Designing a minibinder against ribosomal protein bS6

The site on small ribosomal subunit protein bS6 from Saganbacteria poses a mixed chemical problem. Its strands and loops expose hydrophobic side chains among charged ones, so a binder has to cover nonpolar surface while finding partners for nearby charges and backbone groups.

Target sequence: MRDYEALVILKPILTEEQVASFVARAKKKIESKNGEFVKVENMGNRKLPFRMNKHKSEKDGLFILIKFKGEGDIVFALRDDFRIQEDILRHLISHVSEDQKVLIEELEVEHVAEVKEAN

Starting binder, 94 residues: SEEEEEEEGGPLIIVYFKSEDGNPKKFILYDLGKVDDEKKAKKAIKKVRKDLKEELKDIRKVFPKAEAFIRVARDQDDDLMIMVTIEFDDDDDQ

Co-folded model of the target and the binder:
């Protein structure tokens, strides 16, 4: 099981019920791929930077962060589902690795970087 | 309070919010755009991590349990993004 986070920016005019429906749909899609829905964070309505809105149709967005776990192609399945939803202005998904945490100690700076590359 | 700070390689969005469990957090998003060179991406991530380390040191003077997290994402157009989360203090235990 790997840890993932999805940032989804929704239309700002969605009702609480519509947002809950979006989250429920995402949870259902994650679970259908044998994943685990962990958490949702509602970061609220925010002004969108000019570069995030290609069509400039929306000046604001509702920022939702979803934490989940999964295997295989769960990310592709979730991206495909997000692409067909008109209420989603933008989405991005990250793989959350064990080295994501920022350490103040200097000891691991060189050895944390991967020295080997796979071709 | 939303502040925009523009600088070369600066953040696209800074969001302060409170988690469902009441934990105050800061979310930062960086847009690296179309990255055609993994070395450039790695250098940008390294710079963000270094800046974040300095910020975390200062934050910990007030919030000693604060933690910071950095992760790389791809958006729907395959633009490369850096997501940062700072968790200030979630200890309400006695």
């Amino acid at each position: 099981m790997r840890d993932y986070e999805a940032l989804v920016i929704l239309k700002p005019i969605l009702t609480e019920e519509q947002v809950a429906s979006f989250v429920a749909r995402a949870k259902k899609k994650i679970e259908s791929k044998n994943g685990e829905f962990v958490k949702v964070e509602n970061m609220g309505n925010r002004k969108l930077p000019f570069r995030m809105n290609k069509h400039k149709s929306e000046k604001d967005g509702l920022f939702i962060l979803i934490k989940f776990k999964g295997e295989g192609d769960i990310v592709f399945a979730l991206r495909d589902d997000f692409r067909i939803q008109e209420d989603i202005l933008r989405h991005l998904i990250s793989h959350v690795s064990e080295d994501q945490k920022v350490l103040i100690e200097e000891l691991e700076v060189e050895h944390v970087a991967e020295v080997k590359e796979a071709n | 309070s939303e502040e925009e700070e523009e600088e070369e390689g600066g953040p696209l969005i800074i969001v302060y919010f409170k988690s469902e469990d009441g934990n105050p957090k800061k979310f930062i998003l960086y847009d690296l755009g179309k990255v055609d060179d993994e070395k450039k991406a790695k250098k940008a991530i390294k710079k963000v991590r270094k800046d974040l380390k300095e910020e975390l040191k200062d934050i910990r003077k007030v919030f000693p349990k604060a933690e910071a997290f950095i992760r790389v994402a791809r958006d729907q157009d395959d633009d490369l993004m850096i997501m940062v989360t700072i968790e200030f203090d979630d200890d309400d235990d006695q």

All structures here, and all gains and losses in binding, are computed rather than measured. Each step mutates the template, meaning the best design so far. Target residues are identified as such, and all others are the binder's.

Step 1. L12W, F17Y and R74D leave a weaker predicted binder. In strand 1, W12 keeps leucine's contacts with target P49 and M52, and the Y17 hydroxyl adds a hydrogen bond to target E41. D74 retains the backbone pairing with target I93. However, the pose shifts and S19 loses its hydrogen bonds to target K39 and E41. No single mutation is clearly responsible.

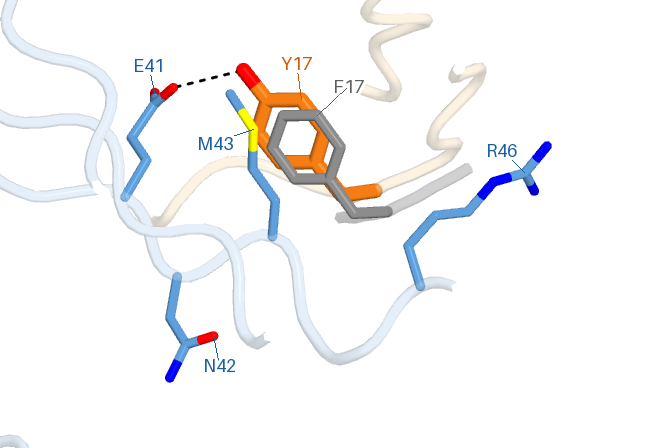
F17Y, with the old side chain gray, the new one orange, and target E41, M43 and R46 blue. These views use one predicted model apiece and draw its polar contacts as dashes; the text goes by what most predictions agree on, which may be fewer bonds.

Step 2. The S19T, L52R and K53A substitutions sharply reduce predicted affinity, and no reliable complex emerges. In the template, helix residues L52 and K53 rest on target V102 and I104, and K53 pairs with target E106. Placing a charge against valine while removing a salt bridge is plausibly costly.

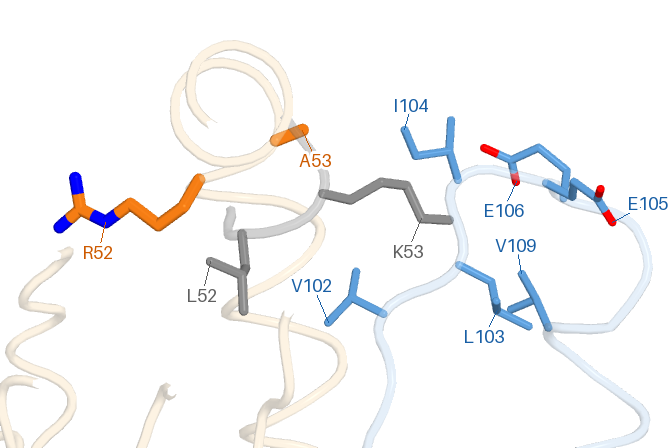
L52R and K53A, overlaid on the earlier pose, near target V102, I104 and E106.

Step 3. With I13T, L29H and D75H in place, predicted binding is far weaker than for the template, and the binder cannot be placed with confidence. Threonine brings a hydroxyl to where I13 meets nonpolar target P49, M52 and F63. Histidine removes the acid that pairs D75 with target R90. Either could matter.

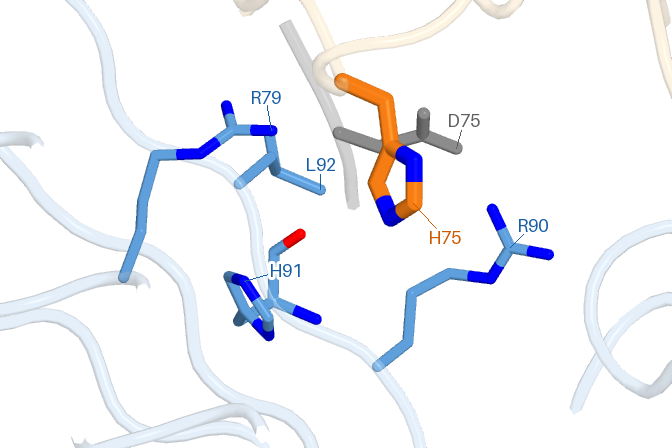
D75H, overlaid on the earlier pose, near target R79, R90 and H91.

Step 4. E67Y, R71E and A73F leave a much weaker predicted binder with no dependable pose. All three lie in strand 3. E67 and R71 had formed salt bridges with target K101 and E5, and reversing the charge at 71 probably turns attraction into repulsion. Phenylalanine also needs more room than A73 occupied against target L92 and S94.

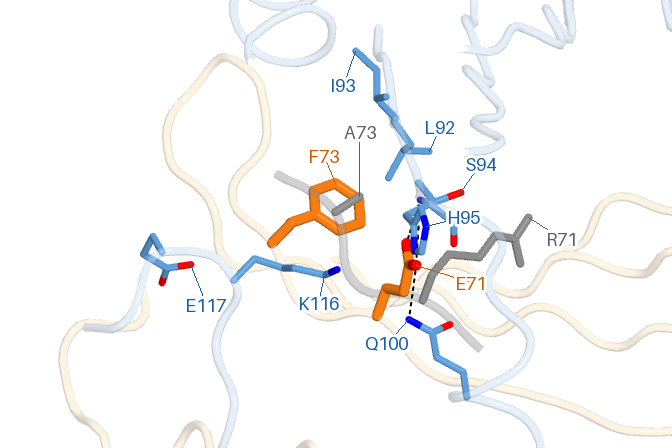
R71E and A73F with target L92, S94 and H95.

Step 5. The F17Y, A73G and Q76E substitutions enhance predicted affinity, and this design becomes the template. Loop residue E76 keeps glutamine's hydrogen bonds to the target H91 backbone, adding a salt bridge with target R90 and a backbone hydrogen bond to target R83. An acid seems well matched to this basic patch. Y17 again bonds to target E41, while G73 only grazes the target. S19 loses the same bonds as in step 1, so they appear dispensable.

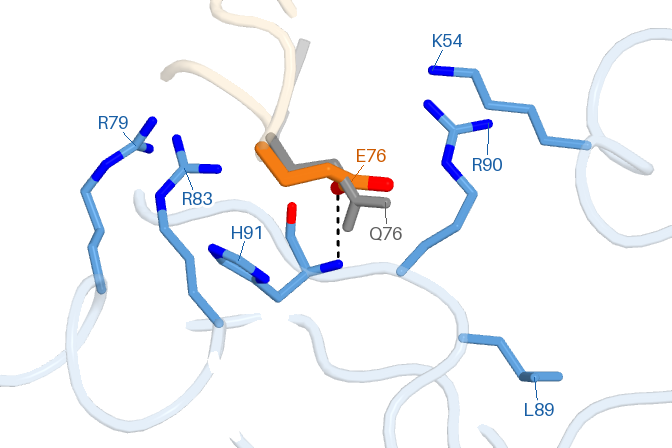
Q76E among target R79, R83, R90 and H91.

Step 6. With L29R, L52Q and I70R in place, modelled binding is far weaker, and no trustworthy pose is found. L29 had touched target L92, L52 target V102, and I70 target Q100. Exchanging three hydrophobic side chains for charged or polar ones may disturb the interface, the binder's own core, or both.

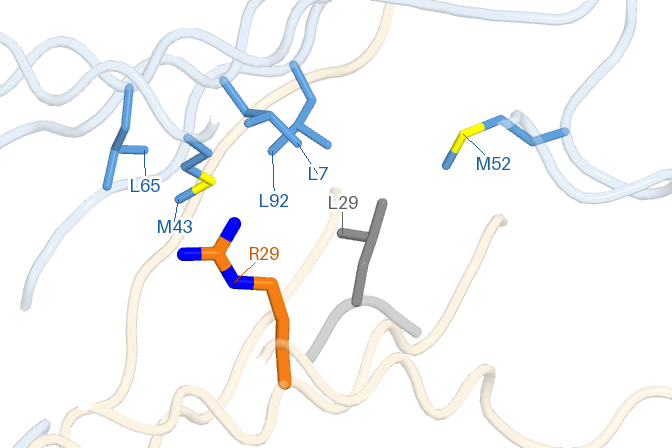
L29R, overlaid on the earlier pose, near target L7, M52 and L92.

Step 7. F27M, K53I and G73F leave a much weaker predicted binder. In strand 2, M27 keeps target M43 but loses the aromatic ring's contact with target L7. I53 adds target I104, and F73 lies against target L92, I93 and S94. Meanwhile I13 and L29 lose target M52 and L92, respectively. The added packing may come at the expense of fit elsewhere.

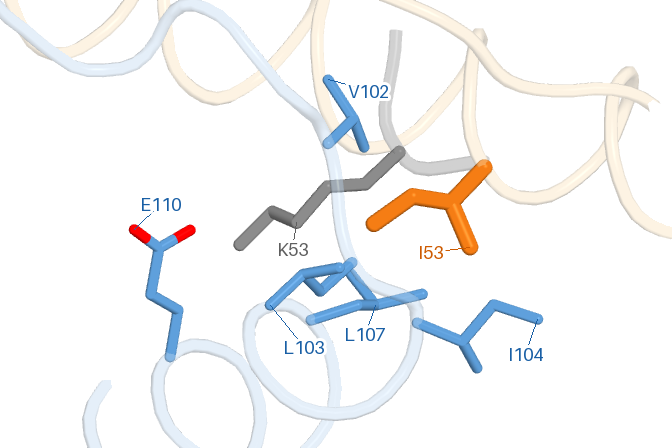
K53I beside target V102, I104 and L107.

Step 8. The E67F, V72P and E76L substitutions greatly reduce predicted affinity, and the pose moves. F67 trades the salt bridge with target K101 for contact with target L103. Proline has no amide hydrogen to donate, and position 72 loses its backbone pairing with target H95. L76 still touches target H91 but forfeits all of glutamate's polar bonds.

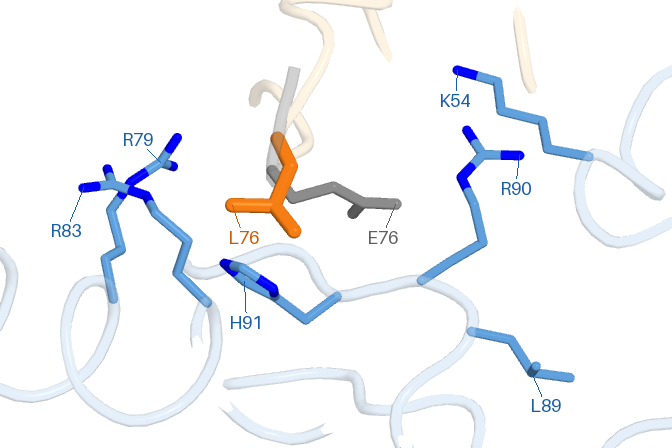
E76L among target R83, R90 and H91.

Step 9. With V15Q, K46E and M83I in place, predicted binding is weaker than for the template. Q15 gains a hydrogen bond to the target M43 backbone, and K46 had little contact to lose. In strand 4, I83 keeps target L92 but misses target L65. The loss of methionine's reach is one possible cause.

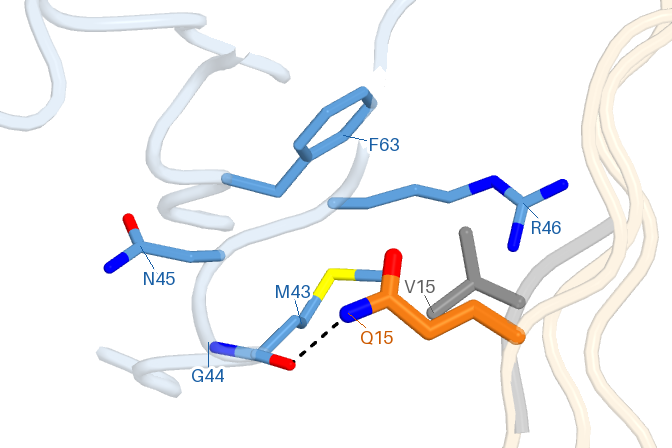
V15Q beside target M43, R46 and F63.

Step 10. L12H, K57E and E67M leave a weaker predicted binder. The more polar H12 only brushes target P49 and M52, where leucine had packed. E57 loses target I104, and neutral M67 cannot keep the salt bridge with target K101. A new pairing between D31 and target R90 apparently fails to compensate.

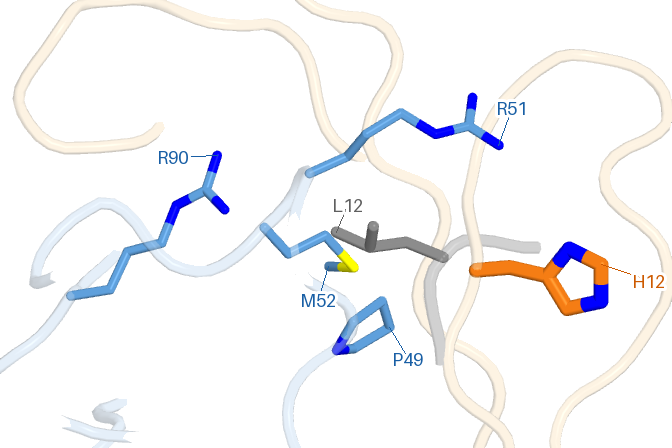
L12H near target P49, R51 and M52.

Step 11. The R49L, L52I and A68E substitutions reduce predicted affinity and shift the pose. L49 cannot make arginine's hydrogen bond to the target D99 backbone. I52 and E68 both lose target V102, including the backbone pairing at 68. K57 and R60 also part from target I104, suggesting that this segment of the target peels away from the helix.

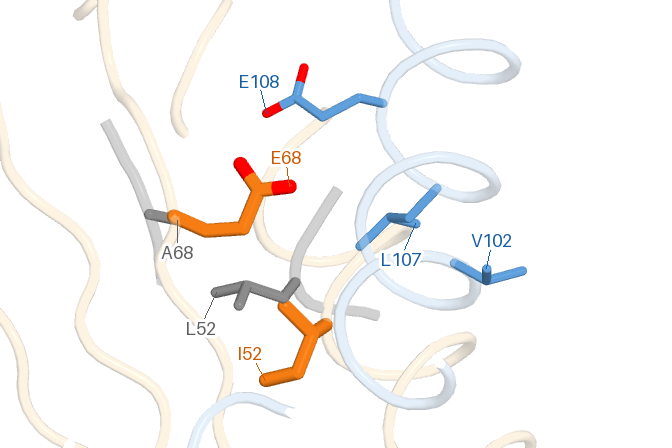
A68E and L52I near target V102 and L107.

Step 12. With V15Y, K25N and A68L in place, computed binding is far weaker and the pose changes. Y15 spreads across target M43, R46 and F63, but N25 gives up the salt bridge with target E41. Leucine at 68 loses target V102 just as glutamate did, which points to size as the likely problem there.

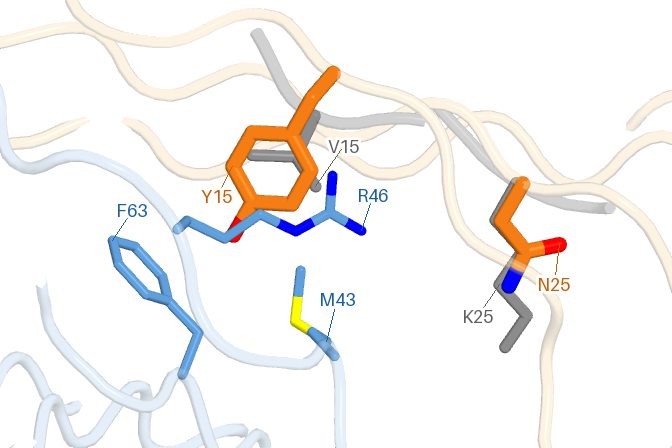
V15Y and K25N, with the old binder overlaid on the new pose, and target M43, R46 and F63.

Step 13. I13V, Y17K and L56R leave a much weaker predicted binder in an altered pose. V13 keeps isoleucine's partners. K17 forms a salt bridge with target E41 but loses the ring's packing on target M43, and R56 scarcely reaches target I104. Both new charges replace nonpolar contact, probably a poor exchange.

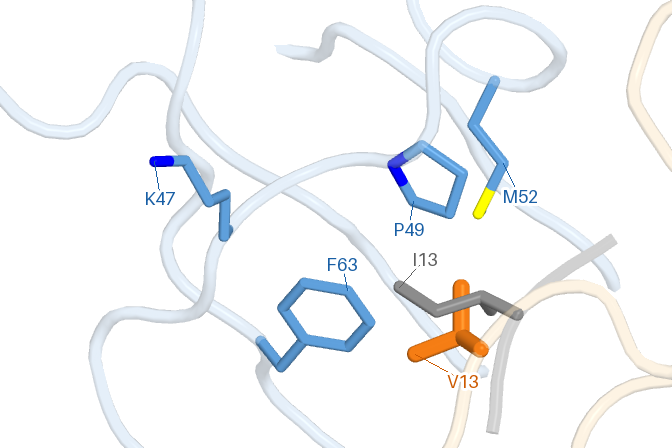
I13V beside target P49, M52 and F63.

Step 14. The P11E, Y17I and E67K substitutions sharply reduce predicted affinity, leaving the pose unresolved. Isoleucine lacks the hydroxyl that bonded to target E41, and K67 would face another lysine, target K101. Replacing proline may also loosen the loop whose backbone bonded to target R51.

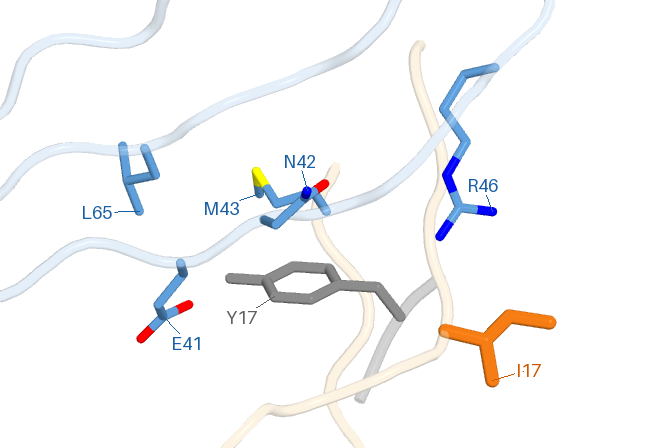
Y17I with target E41, M43 and R46.

Step 15. With R49K, G73A and M83Q in place, predicted binding is far weaker than for the template. The shorter K49 loses the bond to target D99. Polar Q83 gives up methionine's packing on target L65 and L92. A73 touches target S94, but neighboring R74 loses its backbone bonds to target R79 and I93. The starting design had A73 along with the bond to target I93, so alanine alone is an unlikely explanation.

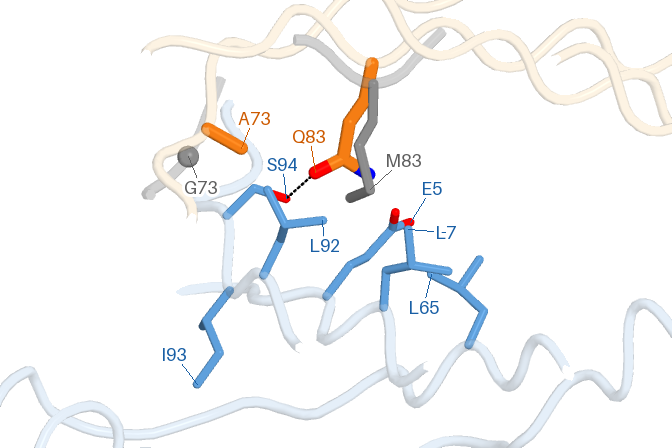
M83Q and G73A near target L65, L92 and S94.

Step 16. K50H, A68K and R74K leave a weaker predicted binder. Position 50 makes no lasting contact either way, and K74 preserves both backbone bonds. K68 loses target V102, as do L52 and K53. This makes the larger side chain at 68 the likeliest cause.

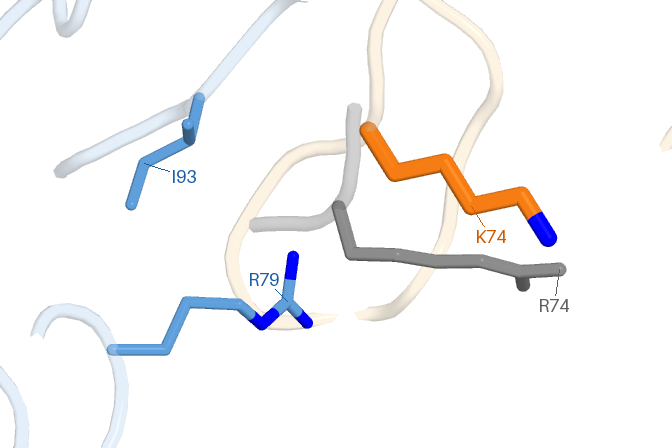
R74K beside target R79 and I93.

Step 17. The F69Q, G73R and D79N substitutions greatly reduce predicted affinity. Q69 loses most of the ring's contact with target Q100 and K101. R73 brings a positive charge close to target R79, while N79 removes an acid near the same basic region. Lost packing and repulsion may outweigh a new salt bridge from E76 to target R83.

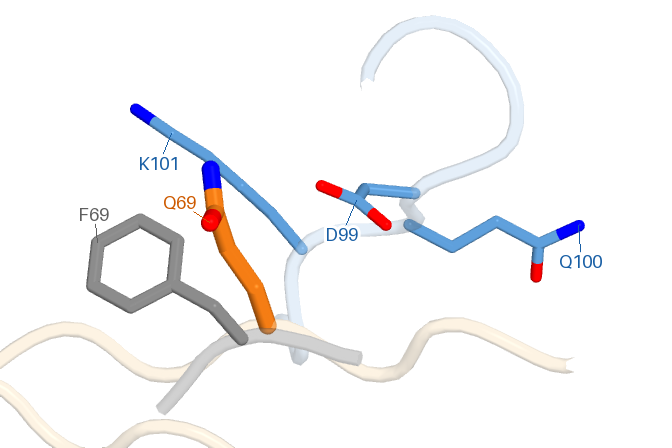
F69Q beside target D99, Q100 and K101.

Step 18. With E67K, R71V and M83H in place, modelled binding is far weaker and the pose is displaced. K67 and V71 lose the salt bridges with target K101 and E5. H83 hydrogen-bonds to target E5 but leaves target L65 and L92, apparently an inadequate replacement for those interactions.

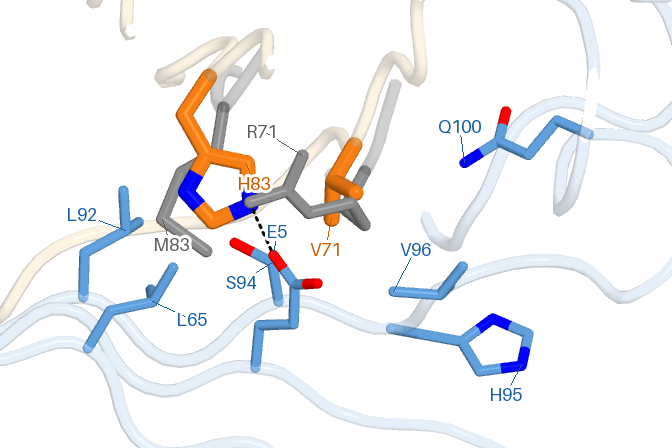
R71V and M83H near target E5, L65, L92 and V96.

Step 19. L12W, V15F and F69Y leave a stronger predicted binder, and all three are kept. W12 holds target P49 and M52 and reaches target I9, though it loses target R51. F15 adds target M43 and F63 to valine's contact with target R46, and Y69 keeps phenylalanine's partners. D31 pairs with target R90 as E76 loses that bridge, and D79 pairs with target K54. Broader nonpolar coverage may explain the gain, but W12 and an aromatic at 15 also occur in weaker designs (steps 1 and 12), so context appears to matter.

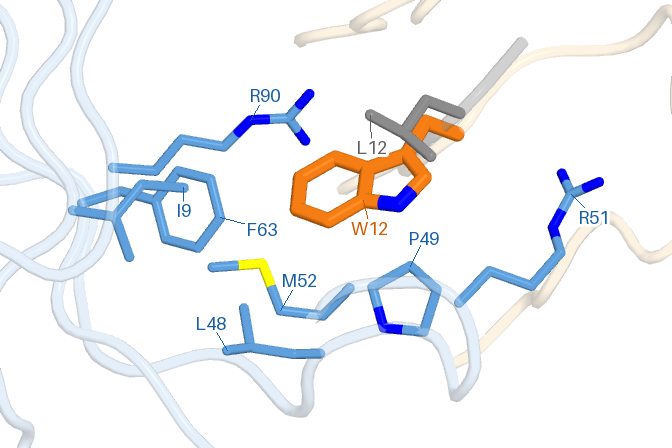
L12W among target I9, P49 and M52.

The best design overall comes from step 19 and carries L12W, V15F, F17Y, F69Y, A73G and Q76E. It is predicted to bind better than the start, with a confidently modelled interface.

Final sequence: SEEEEEEEGGPWIIFYYKSEDGNPKKFILYDLGKVDDEKKAKKAIKKVRKDLKEELKDIRKVFPKAEAYIRVGRDEDDDLMIMVTIEFDDDDDQ

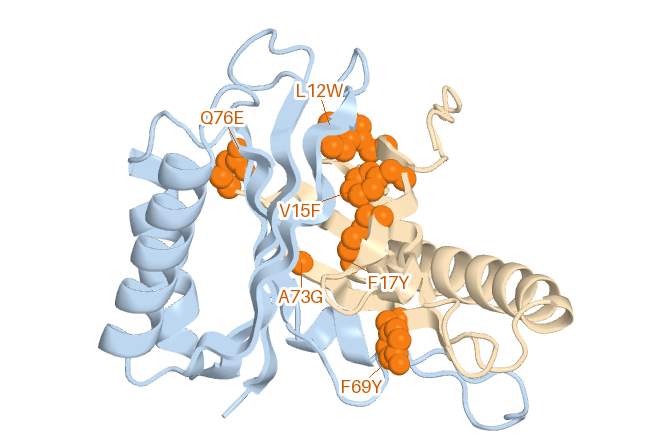
The final complex, with the target pale blue, the binder pale orange, and side chains that differ from the start as orange spheres.

Since mutations come in groups, the preferences at individual positions remain inferences. The predictions favor hydrophobic coverage of target I9, M43, P49, M52 and F63 by W12, I13, F15 and Y17, with the Y17 hydroxyl reaching target E41. F27, L29, M81 and M83 extend that coverage to target L7, L65 and L92.

Along strand 3, they favor backbone pairing at 68, 70 and 74, small residues at 68 and 73, and an aromatic at 69. On the helix, L52 and L56 cover target V102 and I104, and R49 reaches the target D99 backbone. Favored charges are complementary: E67 for target K101, R71 for target E5, K25 for target E41, and acids at 31 and 75–79 around target K54, R79 and R90. The changes to avoid are those that accompany weaker predicted binding: reversing these charges, making the hydrophobic contacts polar, enlarging 68, or interrupting strand 3 with proline.